Scientist: The target is a fibronectin type-III domain of human usherin: NMDSPTLQVTGSESIEITWKPPRNPNGQIRSYELRRDGTIVYTGLETRYRDFTLTPGVEYSYTVTASNSQGGILSPLVKDRTSPS

The starting binder is this nanobody: ELQLVESGGGLVQAGGSLTVSCAASGDLSRFNNVGWSRQAPGKERELVAEIIRGIFTLYADTVKGRFTISRDNAKNTLYLQMNSLKPEDTAMYYCAAFWNRGRRPKSHWGQGTQVTVSG

Co-folded model of the target and the binder:
């Protein structure tokens, strides 16, 4: 019901994450939660996030959840690796 | 500092059931997100089930209809009832609570409890 976020490695210490709203939202989206390696790093209504001060050459995994007044939807996991320093 | 301690893991045959528990040292109702994640060897940690804002539940597609998350606020304990278990459910199961105050989310994780599904 929700596509994985799109990752763009923007350097050795940064990744830009973008996502689309769920295909079948069951009501108005009240928040998105972006997780990096299982830990929430962003909560809000935007559909993109710039993750910086990452470690060069390290693989990070991301998921996003979308929630509304009825419940939530979880994206599949996606991963990519920062550039070497 | 919030401490989370999982228990109840073990070996179970495919098709069986198991409940894992997560005892918290503090008030779980203060956290926006409380839930369970799992990590199998060689795989990324993935969200399994979550209670959002105390009342809304979310499940990974791979466990919908088989797993039920619940919480006992009086005991500060989070539960995951797992039914119709499959070998692919084998993993270390982690309890987590997430706090989003100020500019950065803060997370708390337990040490994990192993669930092994044979057959």

Colleague: All the structures and outcomes we discuss are computed predictions, not measurements.

Scientist: Numbering sequentially along each chain, what does I55V in the binder's CDR2 do?

Colleague: Predicted binding is essentially unchanged. Neither Ile55 nor the shorter valine keeps a steady contact with the target, so the lost methyl group probably has little to do there. The parent sequence, meaning the best design so far, stays as it is.

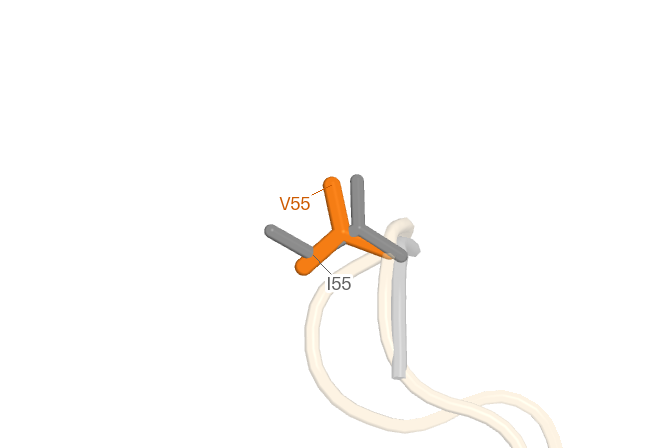
I55V, with the old side chain gray and the new one orange; target residues, blue in these close-ups, are too distant to appear here. The close-ups each come from a single predicted structure, whose polar contacts are dashed; only those that persist from model to model count as bonds in the text.

Scientist: What about F31M in CDR1?

Colleague: Computed binding stays about level. Neither the aromatic ring nor the flexible methionine engages the target consistently. The binder's nearby Asn33 stops resting against target Ile40, at no evident cost. The substitution is not adopted here.

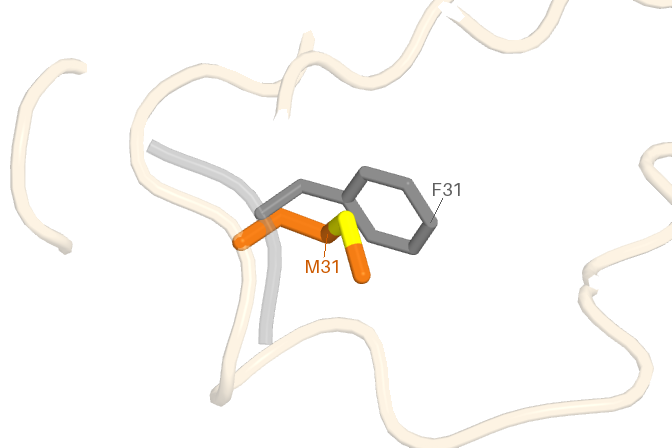
F31M, with no target residue near enough to be drawn.

Scientist: And R53N in CDR2?

Colleague: Predicted affinity falls. In the parent sequence, Arg53 hydrogen-bonds to Ser31 on a target strand. Asparagine can also form hydrogen bonds, but it is shorter and uncharged, so reach or charge may be what is missing. This candidate has no reliable placement on the target to confirm that, and Arg53 stays.

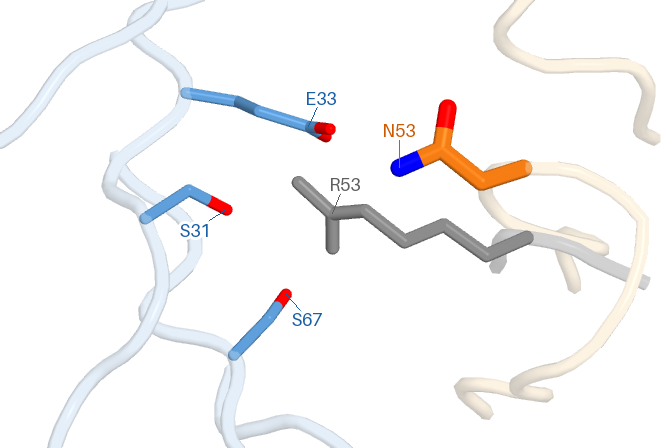
R53N beside target Ser31, Glu33 and Ser67.

Scientist: How does L58H, also in CDR2, fare?

Colleague: Computed binding goes down sharply. The binder's Leu58 lies against target Thr65, Gly72, Ile73 and Leu74, a largely nonpolar patch of strand surface. Histidine's flat, polar ring probably suits that patch less well than a branched hydrocarbon, although its own contacts cannot be assigned with confidence. Leucine is kept.

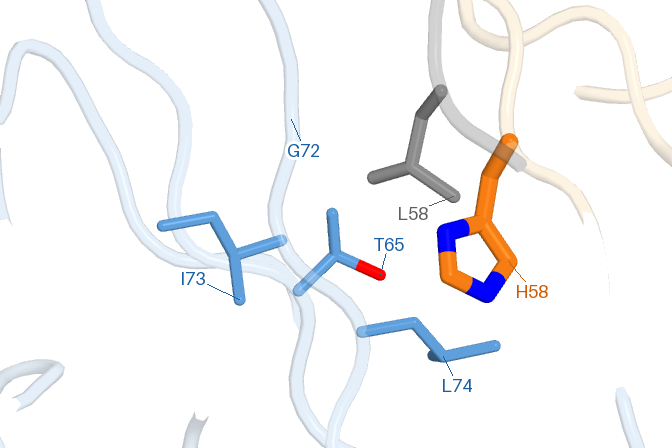
L58H with target Thr65, Gly72, Ile73 and Leu74.

Scientist: Suppose E50Q and L58Q in CDR2 come together with F98W and P105Y in CDR3.

Colleague: Predicted binding is greatly reduced, and no dependable complex emerges. The binder loses the charge behind Glu50's salt bridge to target Arg35, and its position 58 turns polar. Larger rings also replace Phe98, which touches target Thr39 and Ile40, and Pro105, which touches target Ile40 and Val41. Any of these could contribute, and none is carried forward.

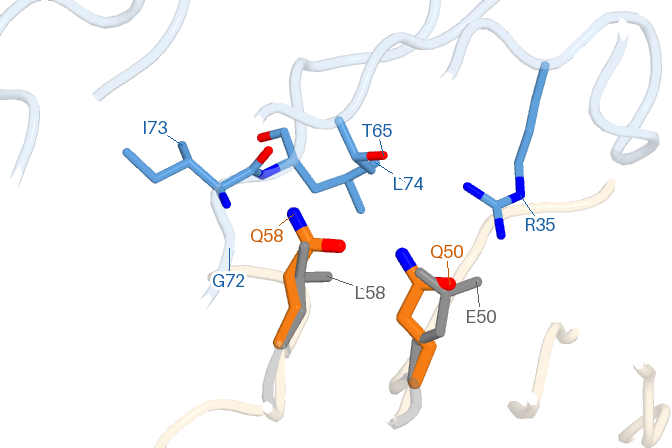
L58Q and E50Q, overlaid on the parent's pose, with target Arg35, Thr65, Gly72, Ile73 and Leu74.

Scientist: What happens with E50Y alone?

Colleague: Predicted affinity falls. Tyrosine could in principle stack against the target's Arg35, but it lacks the negative charge that pairs glutamate with that residue. The lost salt bridge is a plausible cause, though where the tyrosine ends up is uncertain. The parent sequence keeps Glu50.

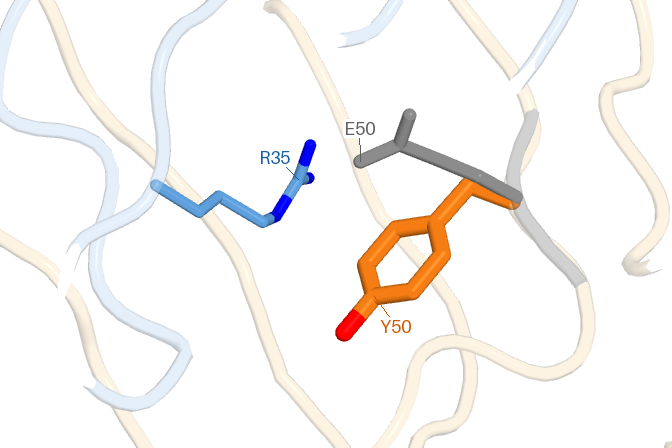
E50Y, overlaid on the parent's pose, with target Arg35.

Scientist: How about N33H in CDR1 with L58Q, plus P105F and S107A in CDR3?

Colleague: Together they reduce predicted binding. In the parent sequence, Asn33 and Pro105 both lean on target Ile40, Leu58 covers the nonpolar patch, and Ser107 only grazes target Thr39. The new rings might crowd Ile40, or glutamine might suit the patch poorly, but with four changes and an uncertain pose, no single cause stands out. None is retained.

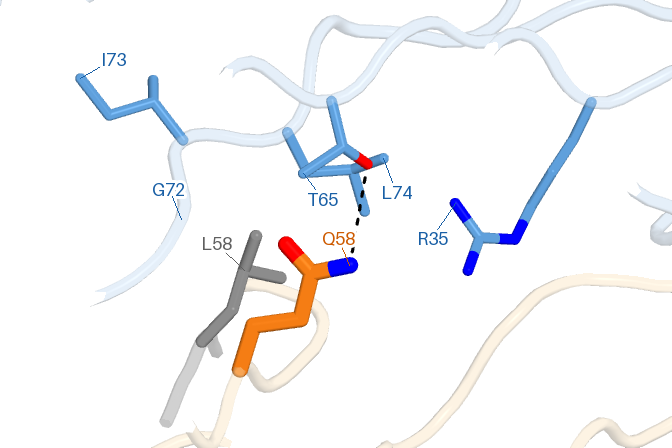
L58Q with target Arg35, Thr65, Gly72, Ile73 and Leu74.

Scientist: And E50R, back in CDR2?

Colleague: That brings a large fall in predicted affinity, and it is set aside. The binding geometry is unresolved, but in the parent's arrangement a positive side chain would face the target's positive Arg35. Turning attraction into repulsion would explain why arginine costs more than neutral tyrosine.

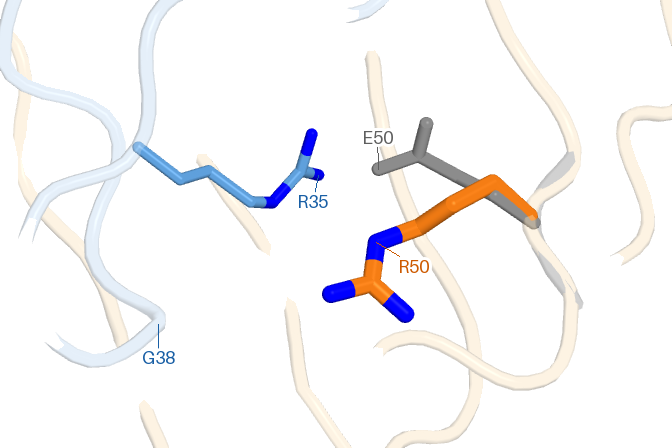
E50R, overlaid on the parent's pose, with target Arg35 and Gly38.

Scientist: What comes of combining R53L, F56N and L58R in CDR2 with F98G in CDR3?

Colleague: Computed binding goes down steeply, leaving no trustworthy pose. Leucine cannot reproduce the hydrogen bond from binder Arg53 to target Ser31. Asparagine removes the binder's Phe56 ring, which lies along target Ser69, Gln70 and Gly71. Arginine brings a charge to the nonpolar patch, and glycine leaves no side chain to meet target Thr39 and Ile40. Their effects cannot be separated, and all are discarded.

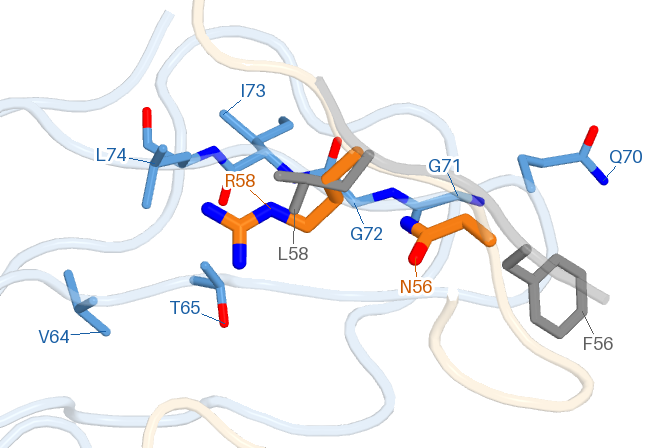
L58R and F56N, overlaid on the parent's pose, with target Val64, Thr65 and Gln70 through Leu74.

Scientist: Suppose F31M and I55V are joined by F56W in CDR2 and W99G in CDR3.

Colleague: Predicted affinity rises, and this candidate becomes the parent sequence. Where phenylalanine met target Ser69 through Gly71, the binder's Trp56 rests against target Arg30, Asn68 and Ser69 and hydrogen-bonds to the Ser69 backbone. Binder positions 31, 55 and 99 have no lasting target contact before or after.

Elsewhere, binder Gly102 gains a backbone-to-backbone hydrogen bond with target Thr43, perhaps because glycine at 99 lets CDR3 settle differently. The binder's framework Glu44 gains a hydrogen bond to target Ser61 but also nears the similarly charged target Asp37. F31M and I55V each made little difference alone, which points toward the other two substitutions without isolating either.

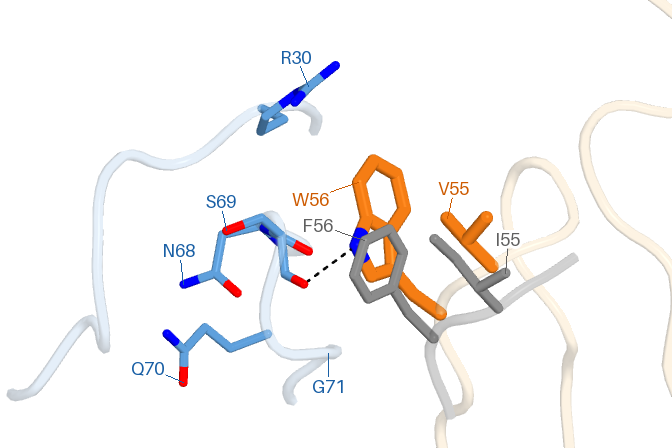
F56W and I55V with target Arg30, Asn68, Ser69, Gln70 and Gly71.

Scientist: What does W56T do to that parent sequence?

Colleague: Predicted binding is greatly improved, and threonine is carried forward. The tryptophan's contacts give way to a hydrogen bond with the backbone of target Asn68 and packing against target Gly71. Binder Arg101 also comes to rest on target Thr43. A short side chain bearing a hydroxyl may fit this turn of the target more closely than a bulky ring, reaching its backbone without crowding it.

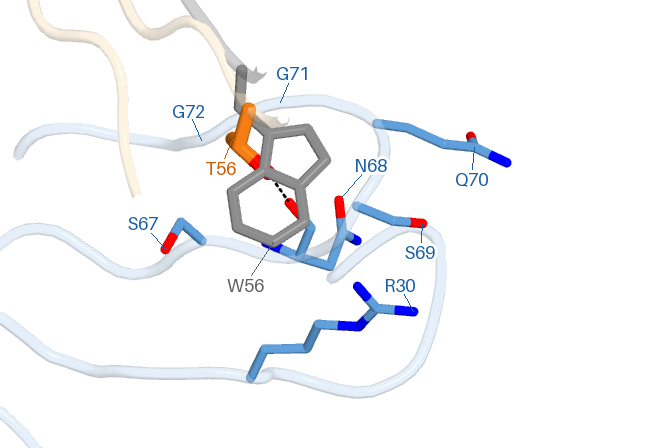
W56T with target Arg30 and Ser67 through Gly72.

Scientist: And L58Q by itself?

Colleague: There is a steep fall in predicted affinity, so leucine stays. In this parent sequence, Leu58 sits against target Thr65 and Gly72, whereas the glutamine candidate cannot be placed reliably. With the substitution now isolated, a likely explanation is that a polar amide is costly to bury there, much as with histidine.

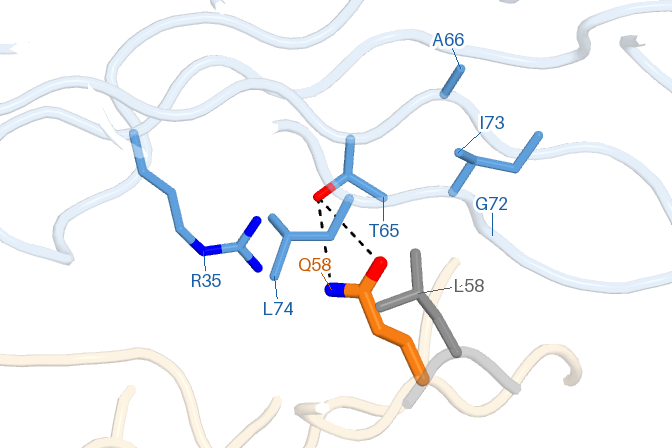
L58Q with target Arg35, Thr65, Ala66, Gly72, Ile73 and Leu74.

Scientist: How does F98T in CDR3 fare?

Colleague: Computed binding goes up, and Thr98 joins the parent sequence. Phenylalanine touched target Thr39 and Ile40, while threonine keeps only Ile40. Binder Arg53 gains a salt bridge to target Glu33, and binder Pro105 reaches target Tyr42. Meanwhile, the binder's Arg101 and Gly102 leave target Thr43, and its Arg103 leaves target Tyr49. The smaller side chain may let the binder reseat itself, with the new contacts outweighing those lost.

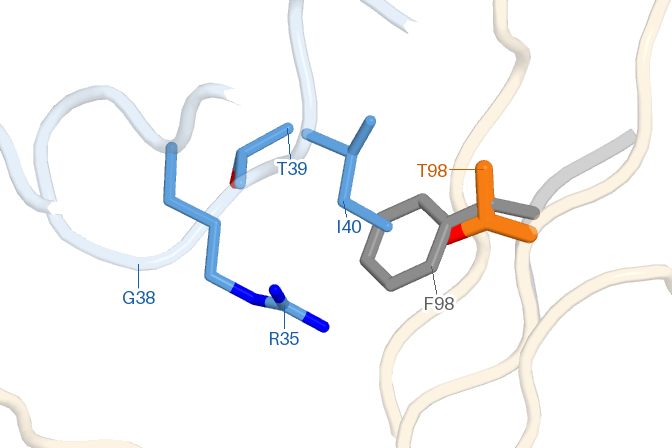
F98T with target Arg35, Gly38, Thr39 and Ile40.

Scientist: What about T56G in CDR2?

Colleague: Predicted binding is reduced, and threonine remains. Glycine keeps neither the hydrogen bond to target Asn68 nor the contact with target Gly71. Binder Arg53 also loses target Ser31 and Glu33, and binder Glu50 approaches the like-charged Glu33. There are gains: binder Asn33 hydrogen-bonds to target Glu33, and binder Glu44 moves off target Asp37 and lies against target Lys79. They apparently fall short, suggesting that threonine helps hold CDR2 in position.

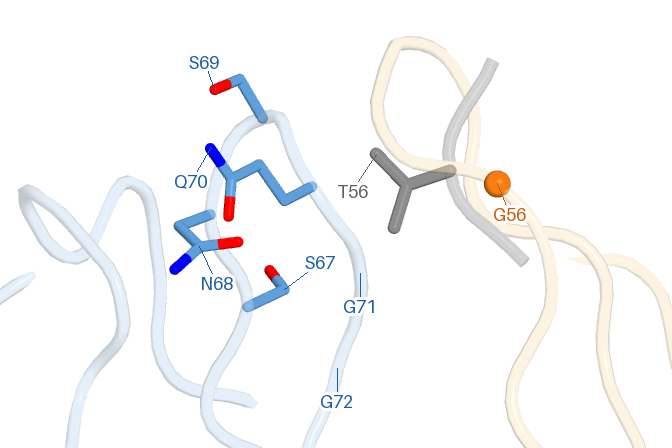
T56G with target Ser67 through Gly72.

Scientist: And S107L in CDR3?

Colleague: Predicted affinity falls a long way. The binder's Ser107 only brushes target Thr39 and Ile40, so its contacts alone do not explain the loss. Leucine may be too large for the space, though there is no dependable pose to show it. Serine is kept.

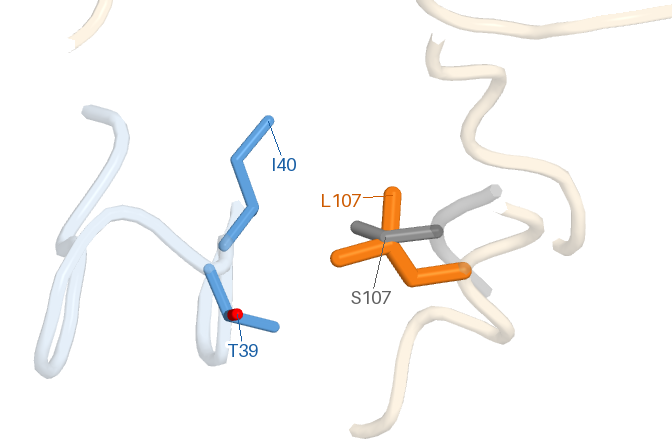
S107L with target Thr39 and Ile40.

Scientist: What happens with L58N?

Colleague: Computed binding goes down heavily, the placement becomes uncertain, and the substitution is dropped. Asparagine is close to leucine in size and branching, so polarity is the likelier problem against target Thr65 and Gly72. That fits the histidine and glutamine results too.

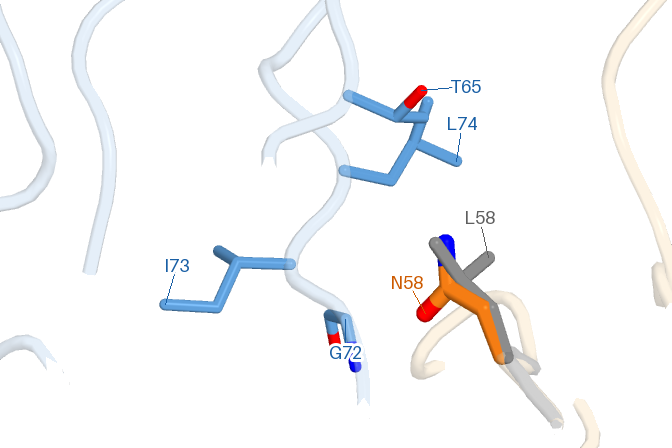
L58N, overlaid on the parent's pose, with target Thr65, Gly72, Ile73 and Leu74.

Scientist: Which design is best overall?

Colleague: The one carrying F31M, I55V, F56T, F98T and W99G relative to the start. Its predicted binding is greatly improved, and its interface is modelled with confidence: ELQLVESGGGLVQAGGSLTVSCAASGDLSRMNNVGWSRQAPGKERELVAEIIRGVTTLYADTVKGRFTISRDNAKNTLYLQMNSLKPEDTAMYYCAATGNRGRRPKSHWGQGTQVTVSG

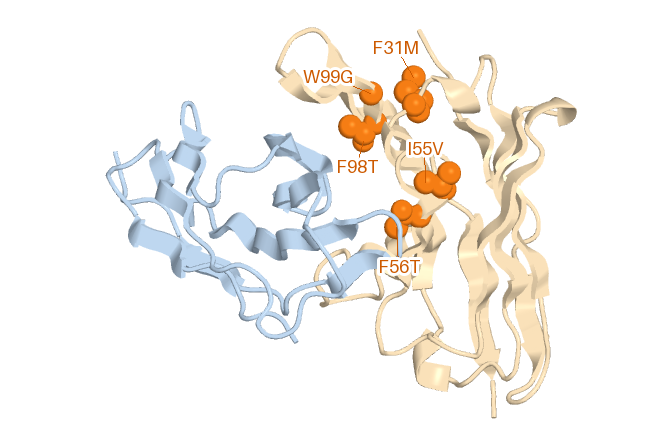
The whole final complex, with the target pale blue, the binder pale orange and side chains that differ from the start as orange spheres.

Scientist: So what does this target want from a binder?

Colleague: The predictions favor an interface carried largely by CDR2. Position 58 suits a nonpolar leucine against target Thr65 and Gly72, and position 50 a negative glutamate opposite target Arg35. A long, positive arginine at 53 reaches target Ser31 and Glu33, and a compact threonine at 56 hydrogen-bonds to the backbone of target Asn68.

Around target Ile40, they favor modest side chains in CDR3, with threonine at 98 and serine at 107. The binder's Asn33 and Pro105 also touch that strand, and its framework Glu44, Leu47 and Trp109 add contacts, though none of these is tested alone.

The changes the predictions disfavor are polar residues at 58, losing or reversing the charge at 50, a short neutral residue at 53, either a bulky ring or no side chain at 56, and extra bulk at 98 or 107.